The antibody Fv covers a surface of riboflavin synthase, from an unclassified Nitrososphaerota organism, where strands, helices and loops set small nonpolar residues among arginines and aspartates. All structures and binding effects are predicted by computation, and none is measured.

Target: MFTGIVEGTARVASVSAGAGDGRALRLTVELGRRAAGLRAGQSVALDGVCLTVTRRLAGGRCAFDVIGQTARLTSLGRVARGDRLNVERSMRAGARVEGHFVLGHVDGQGTVASAVRRGDETVLSIDVPARLARELPVRGSVAINGASMTVAARRGRRIRVHAIPHTLGLTNLGSLAAGDAVNVETDVLAKYALARSLPK

Starting design: VH: EVQLLESGGGLVQPGGSLRLSCAASGITFSFLDLLYWVRQAPGKGLEWIGSIDLLLGGTTYYADSAKGRFTISRDNSKNTLYLQMNSLRAEDTAVYYCARQELLRRSDSSLWGQGTLVTVSS VL: DIQMTQSPSSLSASVGDRVTITCQASESNPTSPVAWYQQKPGKAPKLLIYRASRLESGVPSRFSGSGSGTDFTLTISSLQPEDFATYYCQQLYYGDDVWITFGGGTKVEIK

Predicted complex (target, then binder):
């Protein structure tokens, strides 16, 4: 369980083919000081994808396996060495939820339609799959690459979010440009509200 | 020098078979690459034939025009993509291109071979 | 299946003209925006633009792409003699299935 408050970015050190048992790829990620206290079996969100640490490695690196479904559904199937991923370690019992509840279960990918600087903020317009747009009400929460954001506007399949300077400095949202893919997780509260009202 | 080179084209009778090869040089195919075949009949546009997705060990996908007759495979040790074409028809006459597609977060760049001509004629 | 409708099918223009080619997808594809290719007679297609608006390395800056969703445009700001070619838009779907669709092509003839 995560909050969508990204702790920073971490560099992908390597990407290699998975073991061939349904695992598509292995990532080695330079978590640095954030590797402190992590053990095999513990969860970390990488660009909003909940992954299990498979090994602690030297130099603050951790290894992760990505299964085929996750590789196809999320941007993790498209990462290369040198890419920077948003990092959030799993919540401690009793921790504050400064963002919203983020499961780390990415619902799909969106595409950045535009990234426009407006004052010290960046306005991101993101096209999402139609099935996800219904779960993204204005003033609701969304996780974009694991970062908790507020939906400022929605028109059809296009949503708008505003990234403030703190978010731009801590996350990879500051490097987004038109055409970039992003991981999208809708708010679990929106999912439950719609499940009660949707036709079969 | 980075390039893809198709070979194996030529004249074949209707009902015949032909195997095309696409060899990469100056680059090794990555398990992150999508490899595909595109054909172009004389005076016509580009038509996708099928792809092999290397991410999951070689899942193949085909256009309806190719299903049941064409098979895509690869040989990692030879850095080579293949197209096996069976039950060839006159409408399969075309230049056949191979392509390597990067599918990375910030790049969808593609590399194309120069094509090999297949002529299906009695 | 997603269809790519490309317009016009052909055009004639003079050196220095601004040329605009459009491509319309039957459905939005959020996983891989449109690419644009140039093909000269007897040659393989050459990538110009990927992800709707990103210029491939080595491609002259007079080429530009725009659009999102279902509507996409290739623009040549000042047509040059070497720009005589056929242009194709392309969309790729990559997810639980994989398929690729090309537009019908636009032949640009220079007067």
């Amino acid at each position: 369980m995560f909050t969508g408050i990204v702790e920073g970015t971490a560099r992908v050190a390597s990407v290699s083919a998975g073991a061939g048992d349904g695992r598509a790829l292995r990532l080695t990620v330079e978590l640095g000081r954030r590797a402190a206290g992590l053990r095999a079996g513990q969860s970390v969100a990488l660009d909003g994808v909940c992954l299990t640490v498979t090994r602690r490695l030297a130099g603050g690196r951790c290894a992760f396996d990505v299964i085929g479904q996750t590789a196809r559904l999320t941007s993790l199937g498209r990462v290369a060495r040198g890419d920077r991923l948003n990092v959030e370690r799993s919540m401690r019992a009793g921790a504050r939820v400064e963002g919203h509840f983020v499961l780390g279960h990415v619902d799909g990918q969106g595409t950045v339609a535009s990234a426009v600087r407006r004052g010290d903020e960046t306005v991101l317009s993101i096209d999402v799959p139609a099935r996800l747009a219904r779960e993204l009400p204005v003033r609701g929460s969304v996780a974009i690459n694991g970062a908790s954001m507020t939906v400022a506007a929605r028109r059809g399949r296009r949503i708008r979010v505003h990234a403030i300077p703190h978010t731009l400095g801590l996350t990879n949202l500051g490097s987004l440009a038109a055409g970039d893919a992003v991981n999208v997780e809708t708010d679990v509260l929106a999912k439950y509200a719609l499940a009660r009202s949707l036709p079969k | 020098e980075v390039q893809l080179l198709e070979s194996g084209g030529g004249l074949v009778q209707p009902g015949g078979s032909l195997r095309l090869s696409c060899a990469a040089s100056g680059i090794t195919f990555s398990f992150l690459d999508l490899l595909y075949w595109v054909r172009q009949a004389p005076g016509k546009g580009l038509e996708w034939i099928g792809s092999i997705d290397l991410l999951l060990g070689g899942t193949t996908y085909y256009a309806d025009s190719a299903k049941g007759r064409f098979t895509i495979s690869r040989d990692n040790s030879k850095n080579t993509l293949y197209l096996q074409m069976n039950s060839l028809r006159a409408e399969d006459t075309a230049v056949y291109y191979c392509a390597r597609q990067e599918l990375l977060r910030r790049s969808d760049s593609s590399l194309w071979g120069q094509g090999t001509l297949v002529t299906v004629s009695s | 299946d997603i269809q790519m409708t490309q317009s016009p099918s052909s055009l004639s223009a003079s050196v220095g003209d601004r040329v605009t080619i459009t491509c319309q997808a039957s459905e939005s594809n959020p996983t891989s925006p449109v690419a644009w290719y140039q093909q000269k007679p007897g040659k393989a297609p050459k990538l110009l633009i990927y992800r709707a608006s990103r210029l491939e390395s080595g491609v002259p800056s007079r080429f530009s792409g725009s659009g999102s969703g279902t509507d996409f445009t290739l623009t040549i700001s000042s047509l040059q003699p070497e720009d005589f070619a056929t242009y194709y838009c392309q969309q790729l779907y990559y997810g639980d299935d994989v398929w690729i669709t090309f537009g019908g092509g636009t032949k640009v003839e220079i007067k």

The prefixes H: and L: mark the binder's heavy and light chains, and unprefixed residues belong to the target. Numbering is sequential along each chain. Each step mutates the baseline, the best design so far.

### Step 1: H:31, H:106

H:Phe31 to Ile with H:Arg106 to His is expected to hurt greatly. In CDR-H1, the phenylalanine covers Val15, Ser16 and Ala17, whereas isoleucine reaches only Ala17. The CDR-H3 histidine gains a hydrogen bond to Asp180, apparently too little compensation.

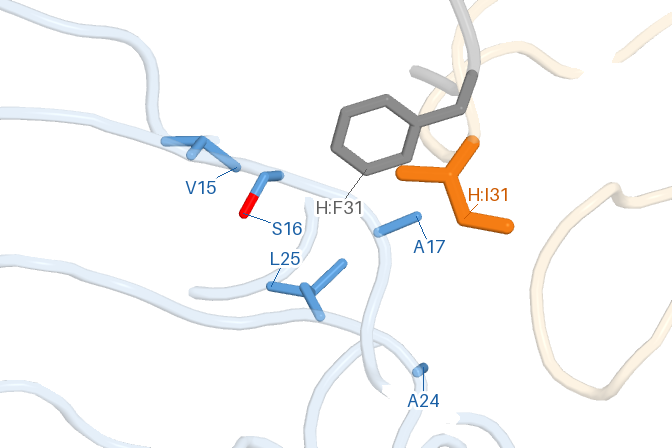
H:Phe31 (gray) to Ile (orange), with target Val15, Ser16 and Ala17 in blue. Only one of the repeated predictions is pictured each time, with dashes for its possible hydrogen bonds; the text follows the consensus of the predictions, so the two can differ.

### Step 2: H:32, L:29, L:33

Together, H:Leu32 to His, L:Asn29 to Asp and L:Pro33 to Gln are expected to help, and they enter the baseline. The old residues hardly engage the target. Histidine now rests against Arg78 and hydrogen-bonds to the Val79 backbone, while in CDR-L1 glutamine bonds to the Gly179 backbone and aspartate grazes Arg157. H:Arg106 also gains a salt bridge with Asp83. Pairing with exposed backbone plausibly contributes, though no mutation is isolated.

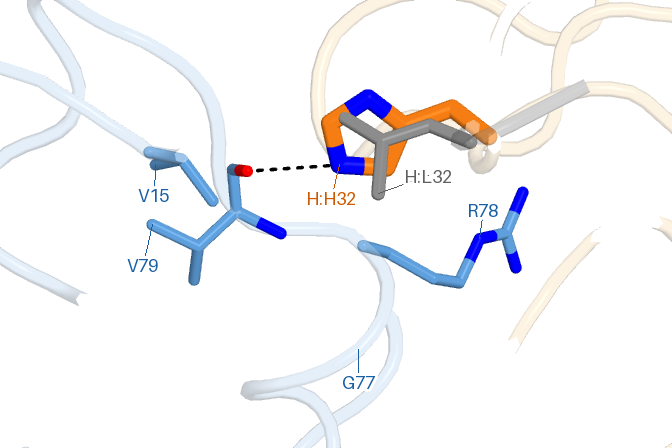
H:Leu32 to His, with Arg78 and Val79.

### Step 3: H:56, H:106, L:33

Combining H:Leu56 to Phe, H:Arg106 to Ser and L:Gln33 to Tyr is expected to hurt severely. The CDR-H2 ring loses leucine's contacts with Arg23 and Ala24, serine gives up Gly82 and Asp83, and tyrosine trades the Gly179 bond for one to Arg78.

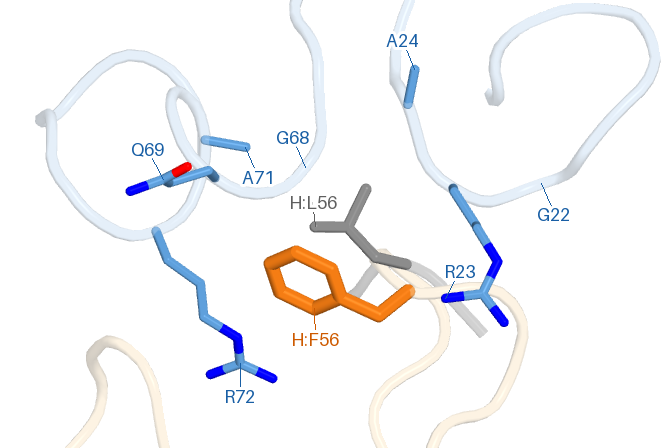
H:Leu56 to Phe, with Ala24, Gly68 and Arg72.

### Step 4: H:55, H:103, H:104

H:Leu55 to Phe, H:Leu103 to Tyr and H:Leu104 to Asp are expected to hurt badly. Beforehand, H:Leu55 in CDR-H2 sits against Leu25 and Ala71, and both CDR-H3 leucines skim Arg78. The variant cannot be placed reliably, so contacts offer no explanation.

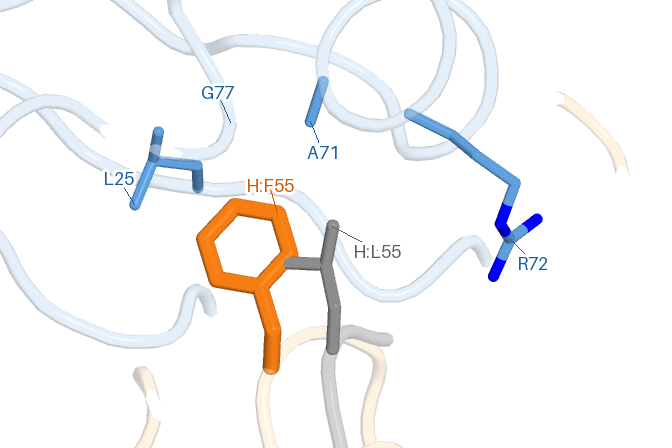
H:Leu55 to Phe, with Leu25 and Ala71.

### Step 5: L:31, L:51, L:54

Mutating L:Thr31 to Asp, L:Arg51 to Ser and L:Arg54 to Thr is expected to hurt greatly. Both CDR-L2 arginines form salt bridges with Asp180 in the baseline. Their removal is a likely cause, although the variant's binding geometry is uncertain.

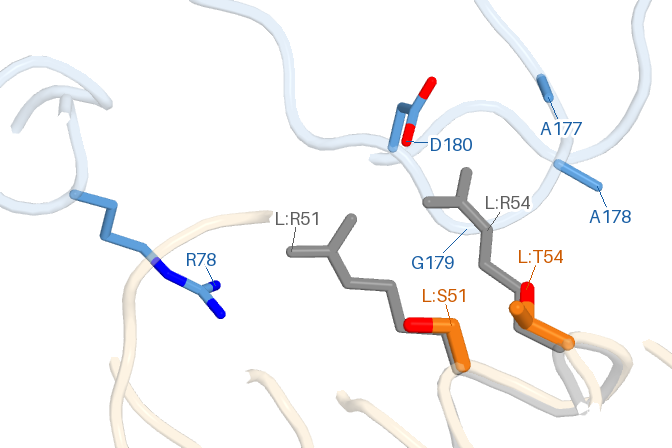
L:Arg54 to Thr and L:Arg51 to Ser, overlaid on the baseline pose, with Ala178, Gly179 and Asp180.

### Step 6: H:55, H:56

The pair H:Leu55 to Val and H:Leu56 to Tyr is expected to hurt substantially. The shorter valine loses close packing against Leu25 and Ala71, and tyrosine keeps Gly68 and Arg72 but leaves Arg23 and Ala24.

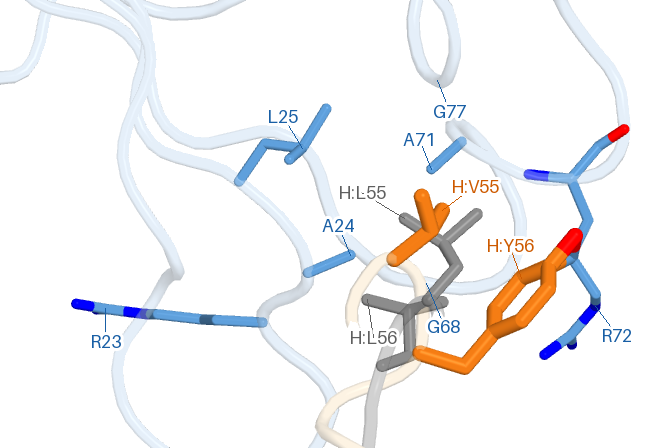
H:Leu55 to Val and H:Leu56 to Tyr, with Ala24, Ala71 and Arg72.

### Step 7: H:55, H:106

H:Leu55 to Tyr with H:Arg106 to Lys is expected to hurt severely. Tyrosine adds contacts, including a bond to the Gly77 backbone, but lysine abandons Gly82 and Asp83 for Asp180, and L:Ser28 loses its backbone bond to Arg157. These losses may outweigh the gains.

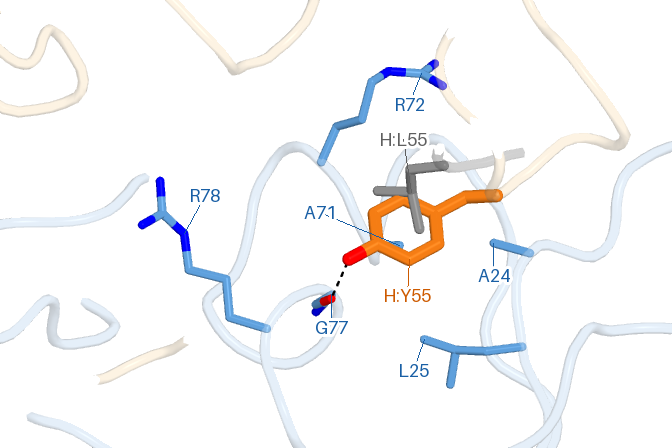
H:Leu55 to Tyr, with Leu25, Ala71 and Gly77.

### Step 8: H:56, L:95

Changing H:Leu56 to Phe and L:Gly95 to Val is expected to hurt. The ring exchanges Arg23 and Ala24 for Ala71, the CDR-L3 valine finds no lasting partner, and the bond from L:Ser28 to Arg157 again disappears.

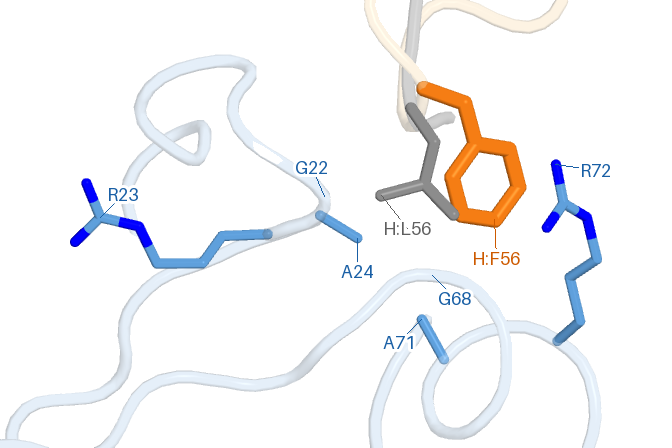
H:Leu56 to Phe, with Gly68, Ala71 and Arg72.

### Step 9: H:32, H:103, H:104

H:His32 to Arg, H:Leu103 to Ile and H:Leu104 to Phe are expected to hurt greatly. The new arginine and phenylalanine both engage Gly77 and Arg78, but the binder shifts, and H:Arg105 loses Asp47 and Arg78. The added bulk may dislodge CDR-H3.

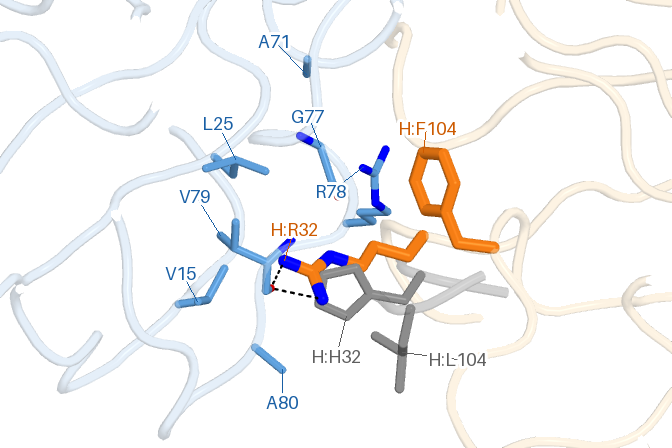
H:His32 to Arg and H:Leu104 to Phe, with Gly77, Arg78 and Val79.

### Step 10: H:108, L:51, L:95

Together, H:Asp108 to Gly, L:Arg51 to Gly and L:Gly95 to Gln are expected to hurt badly. Glycine at L:51 removes a positive charge near Arg78, but also a salt bridge with Asp180, and L:Arg54 loses its bond to Ala178. H:108 gives up a faint Arg78 contact, and the glutamine makes only glancing ones.

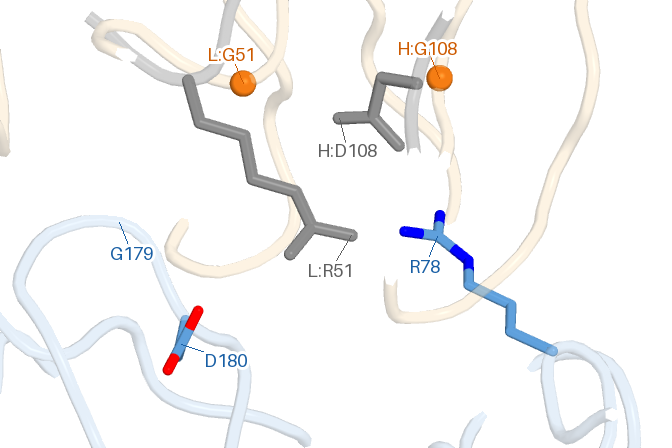
L:Arg51 to Gly and H:Asp108 to Gly, with Arg78 and Asp180.

### Step 11: H:104, L:31

H:Leu104 to Thr with L:Thr31 to Pro is expected to help, and both join the baseline. H:104 still only brushes Arg78, whereas proline settles against Gln109. Nearby, L:Asp29 gains packing with Pro129 and a bond to the Ala130 backbone, although L:Pro30 loses its bond to Thr111. Consecutive prolines may stiffen CDR-L1 favorably, but the two mutations' effects cannot be separated.

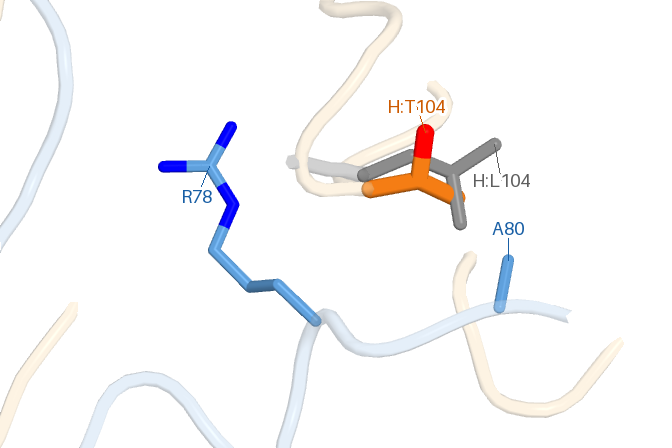
H:Leu104 to Thr, with Arg78 and Ala80.

### Step 12: H:105, L:30

Mutating H:Arg105 to Lys and L:Pro30 to Glu is expected to hurt severely. Lysine keeps the Asp47 salt bridge but loses Ser75 and Asp83. Glutamate pairs with Arg131 at the cost of proline's packing against Gly110, Asp127, Val128 and Pro129, and its loop neighbors lose contacts too.

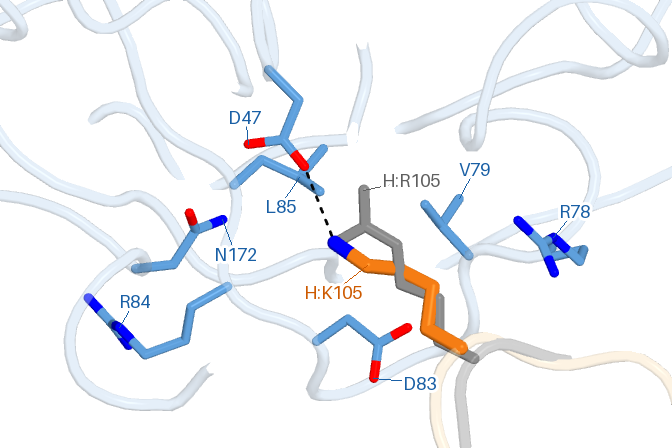
H:Arg105 to Lys, with Asp47, Arg78 and Asp83.

### Step 13: H:31, L:51

H:Phe31 to Met and L:Arg51 to Trp are expected to hurt greatly. Methionine holds the Val15 strand but misses Leu25, which the baseline ring reaches. Tryptophan still lies against Gly179 but, being uncharged, cannot replace the Asp180 salt bridge.

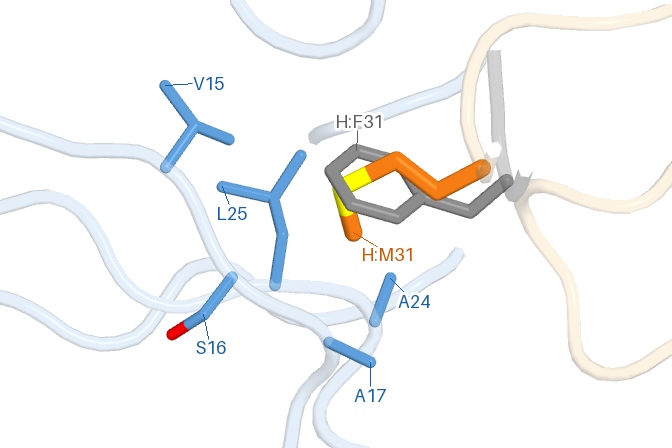
H:Phe31 to Met, with Val15, Ala17 and Leu25.

### Step 14: H:31, H:56, H:103

The combination of H:Phe31 to Trp, H:Leu56 to Tyr and H:Leu103 to Val is expected to hurt. Packing thins at each site: tryptophan loses Ser16 and Ala17, tyrosine loses Arg72, and valine scarcely reaches Arg78, against which H:Leu103 rests in the baseline.

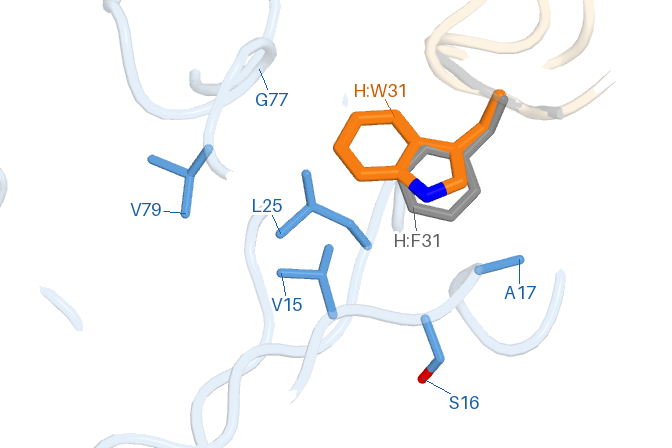
H:Phe31 to Trp, with Val15, Ala17 and Leu25.

### Step 15: H:31, L:28, L:95

H:Phe31 to Arg, L:Ser28 to Ala and L:Gly95 to Ser are expected to hurt badly. Arginine bonds to the Val79 backbone but retains only Val15 of the ring's partners, suggesting a poor match to this largely nonpolar patch. L:28 loses Arg157, and L:95 stays peripheral.

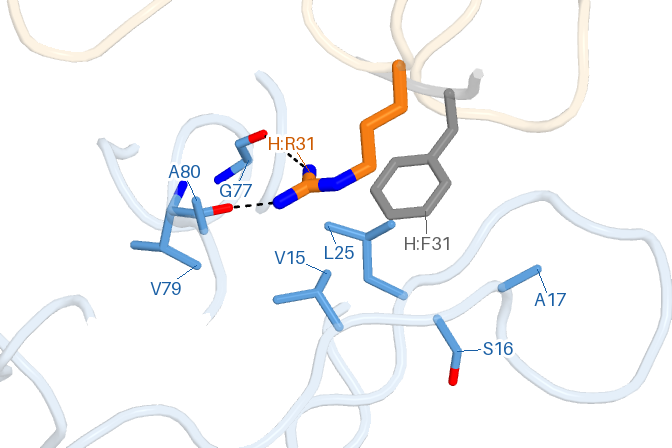
H:Phe31 to Arg, with Val15, Leu25 and Val79.

### Step 16: L:30, L:54

Changing L:Pro30 to Thr and L:Arg54 to Thr is expected to hurt substantially. Both threonines only skim the target, forfeiting proline's packing around Pro129 and arginine's bonds to Asp180 and the Ala178 backbone.

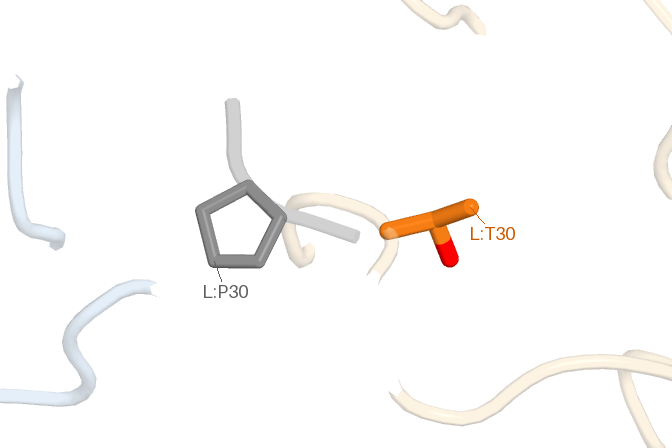
L:Pro30 to Thr, with the baseline binder overlaid on the new pose and no target residue near enough to draw.

### Step 17: H:55, H:105

H:Leu55 to Trp with H:Arg105 to Leu is expected to hurt greatly. Leucine preserves the backbone bond to Arg78 and the surrounding packing, but has no polar group for Asp47 or Ser75. Tryptophan trades Ala24 for Gly68, and L:Pro30 loses most of its packing.

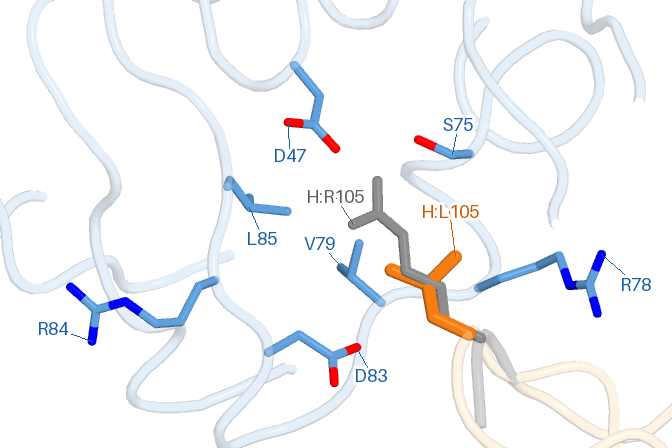
H:Arg105 to Leu, with Asp47, Ser75 and Arg78.

### The resulting design

The best design comes from step 11 and is predicted to bind far better than the start, with a confidently modelled interface. It carries H:Leu32 to His, H:Leu104 to Thr, L:Asn29 to Asp, L:Thr31 to Pro and L:Pro33 to Gln, although the glutamine's bond to Gly179 is no longer evident.

Final design: VH: EVQLLESGGGLVQPGGSLRLSCAASGITFSFHDLLYWVRQAPGKGLEWIGSIDLLLGGTTYYADSAKGRFTISRDNSKNTLYLQMNSLRAEDTAVYYCARQELTRRSDSSLWGQGTLVTVSS VL: DIQMTQSPSSLSASVGDRVTITCQASESDPPSQVAWYQQKPGKAPKLLIYRASRLESGVPSRFSGSGSGTDFTLTISSLQPEDFATYYCQQLYYGDDVWITFGGGTKVEIK

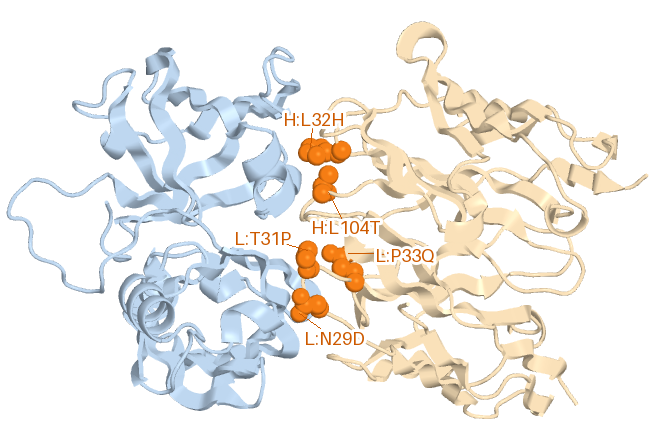
The final complex, with the target pale blue, the binder pale orange and the mutated side chains as orange spheres.

On the heavy chain, the predictions favor phenylalanine at H:31 over the Val15 strand, histidine at H:32 for the Val79 backbone, and leucines at H:55 and H:56 against the helix bearing Ala71. Arginines at H:105 and H:106 meet Asp47 and Asp83, while H:Leu103 and H:Asp108 engage Arg78. On the light chain, they favor aspartate at L:29 for Arg157, prolines at L:30 and L:31 against Pro129 and Gln109, and arginines at L:51 and L:54 for Asp180.

Because every step combines mutations, these preferences are inferences. The predictions argue against aromatic residues at H:55 or H:56, added bulk around Arg78, replacing H:Phe31 or L:Pro30, and exchanging the salt-bridging arginines, even for lysine in CDR-H3.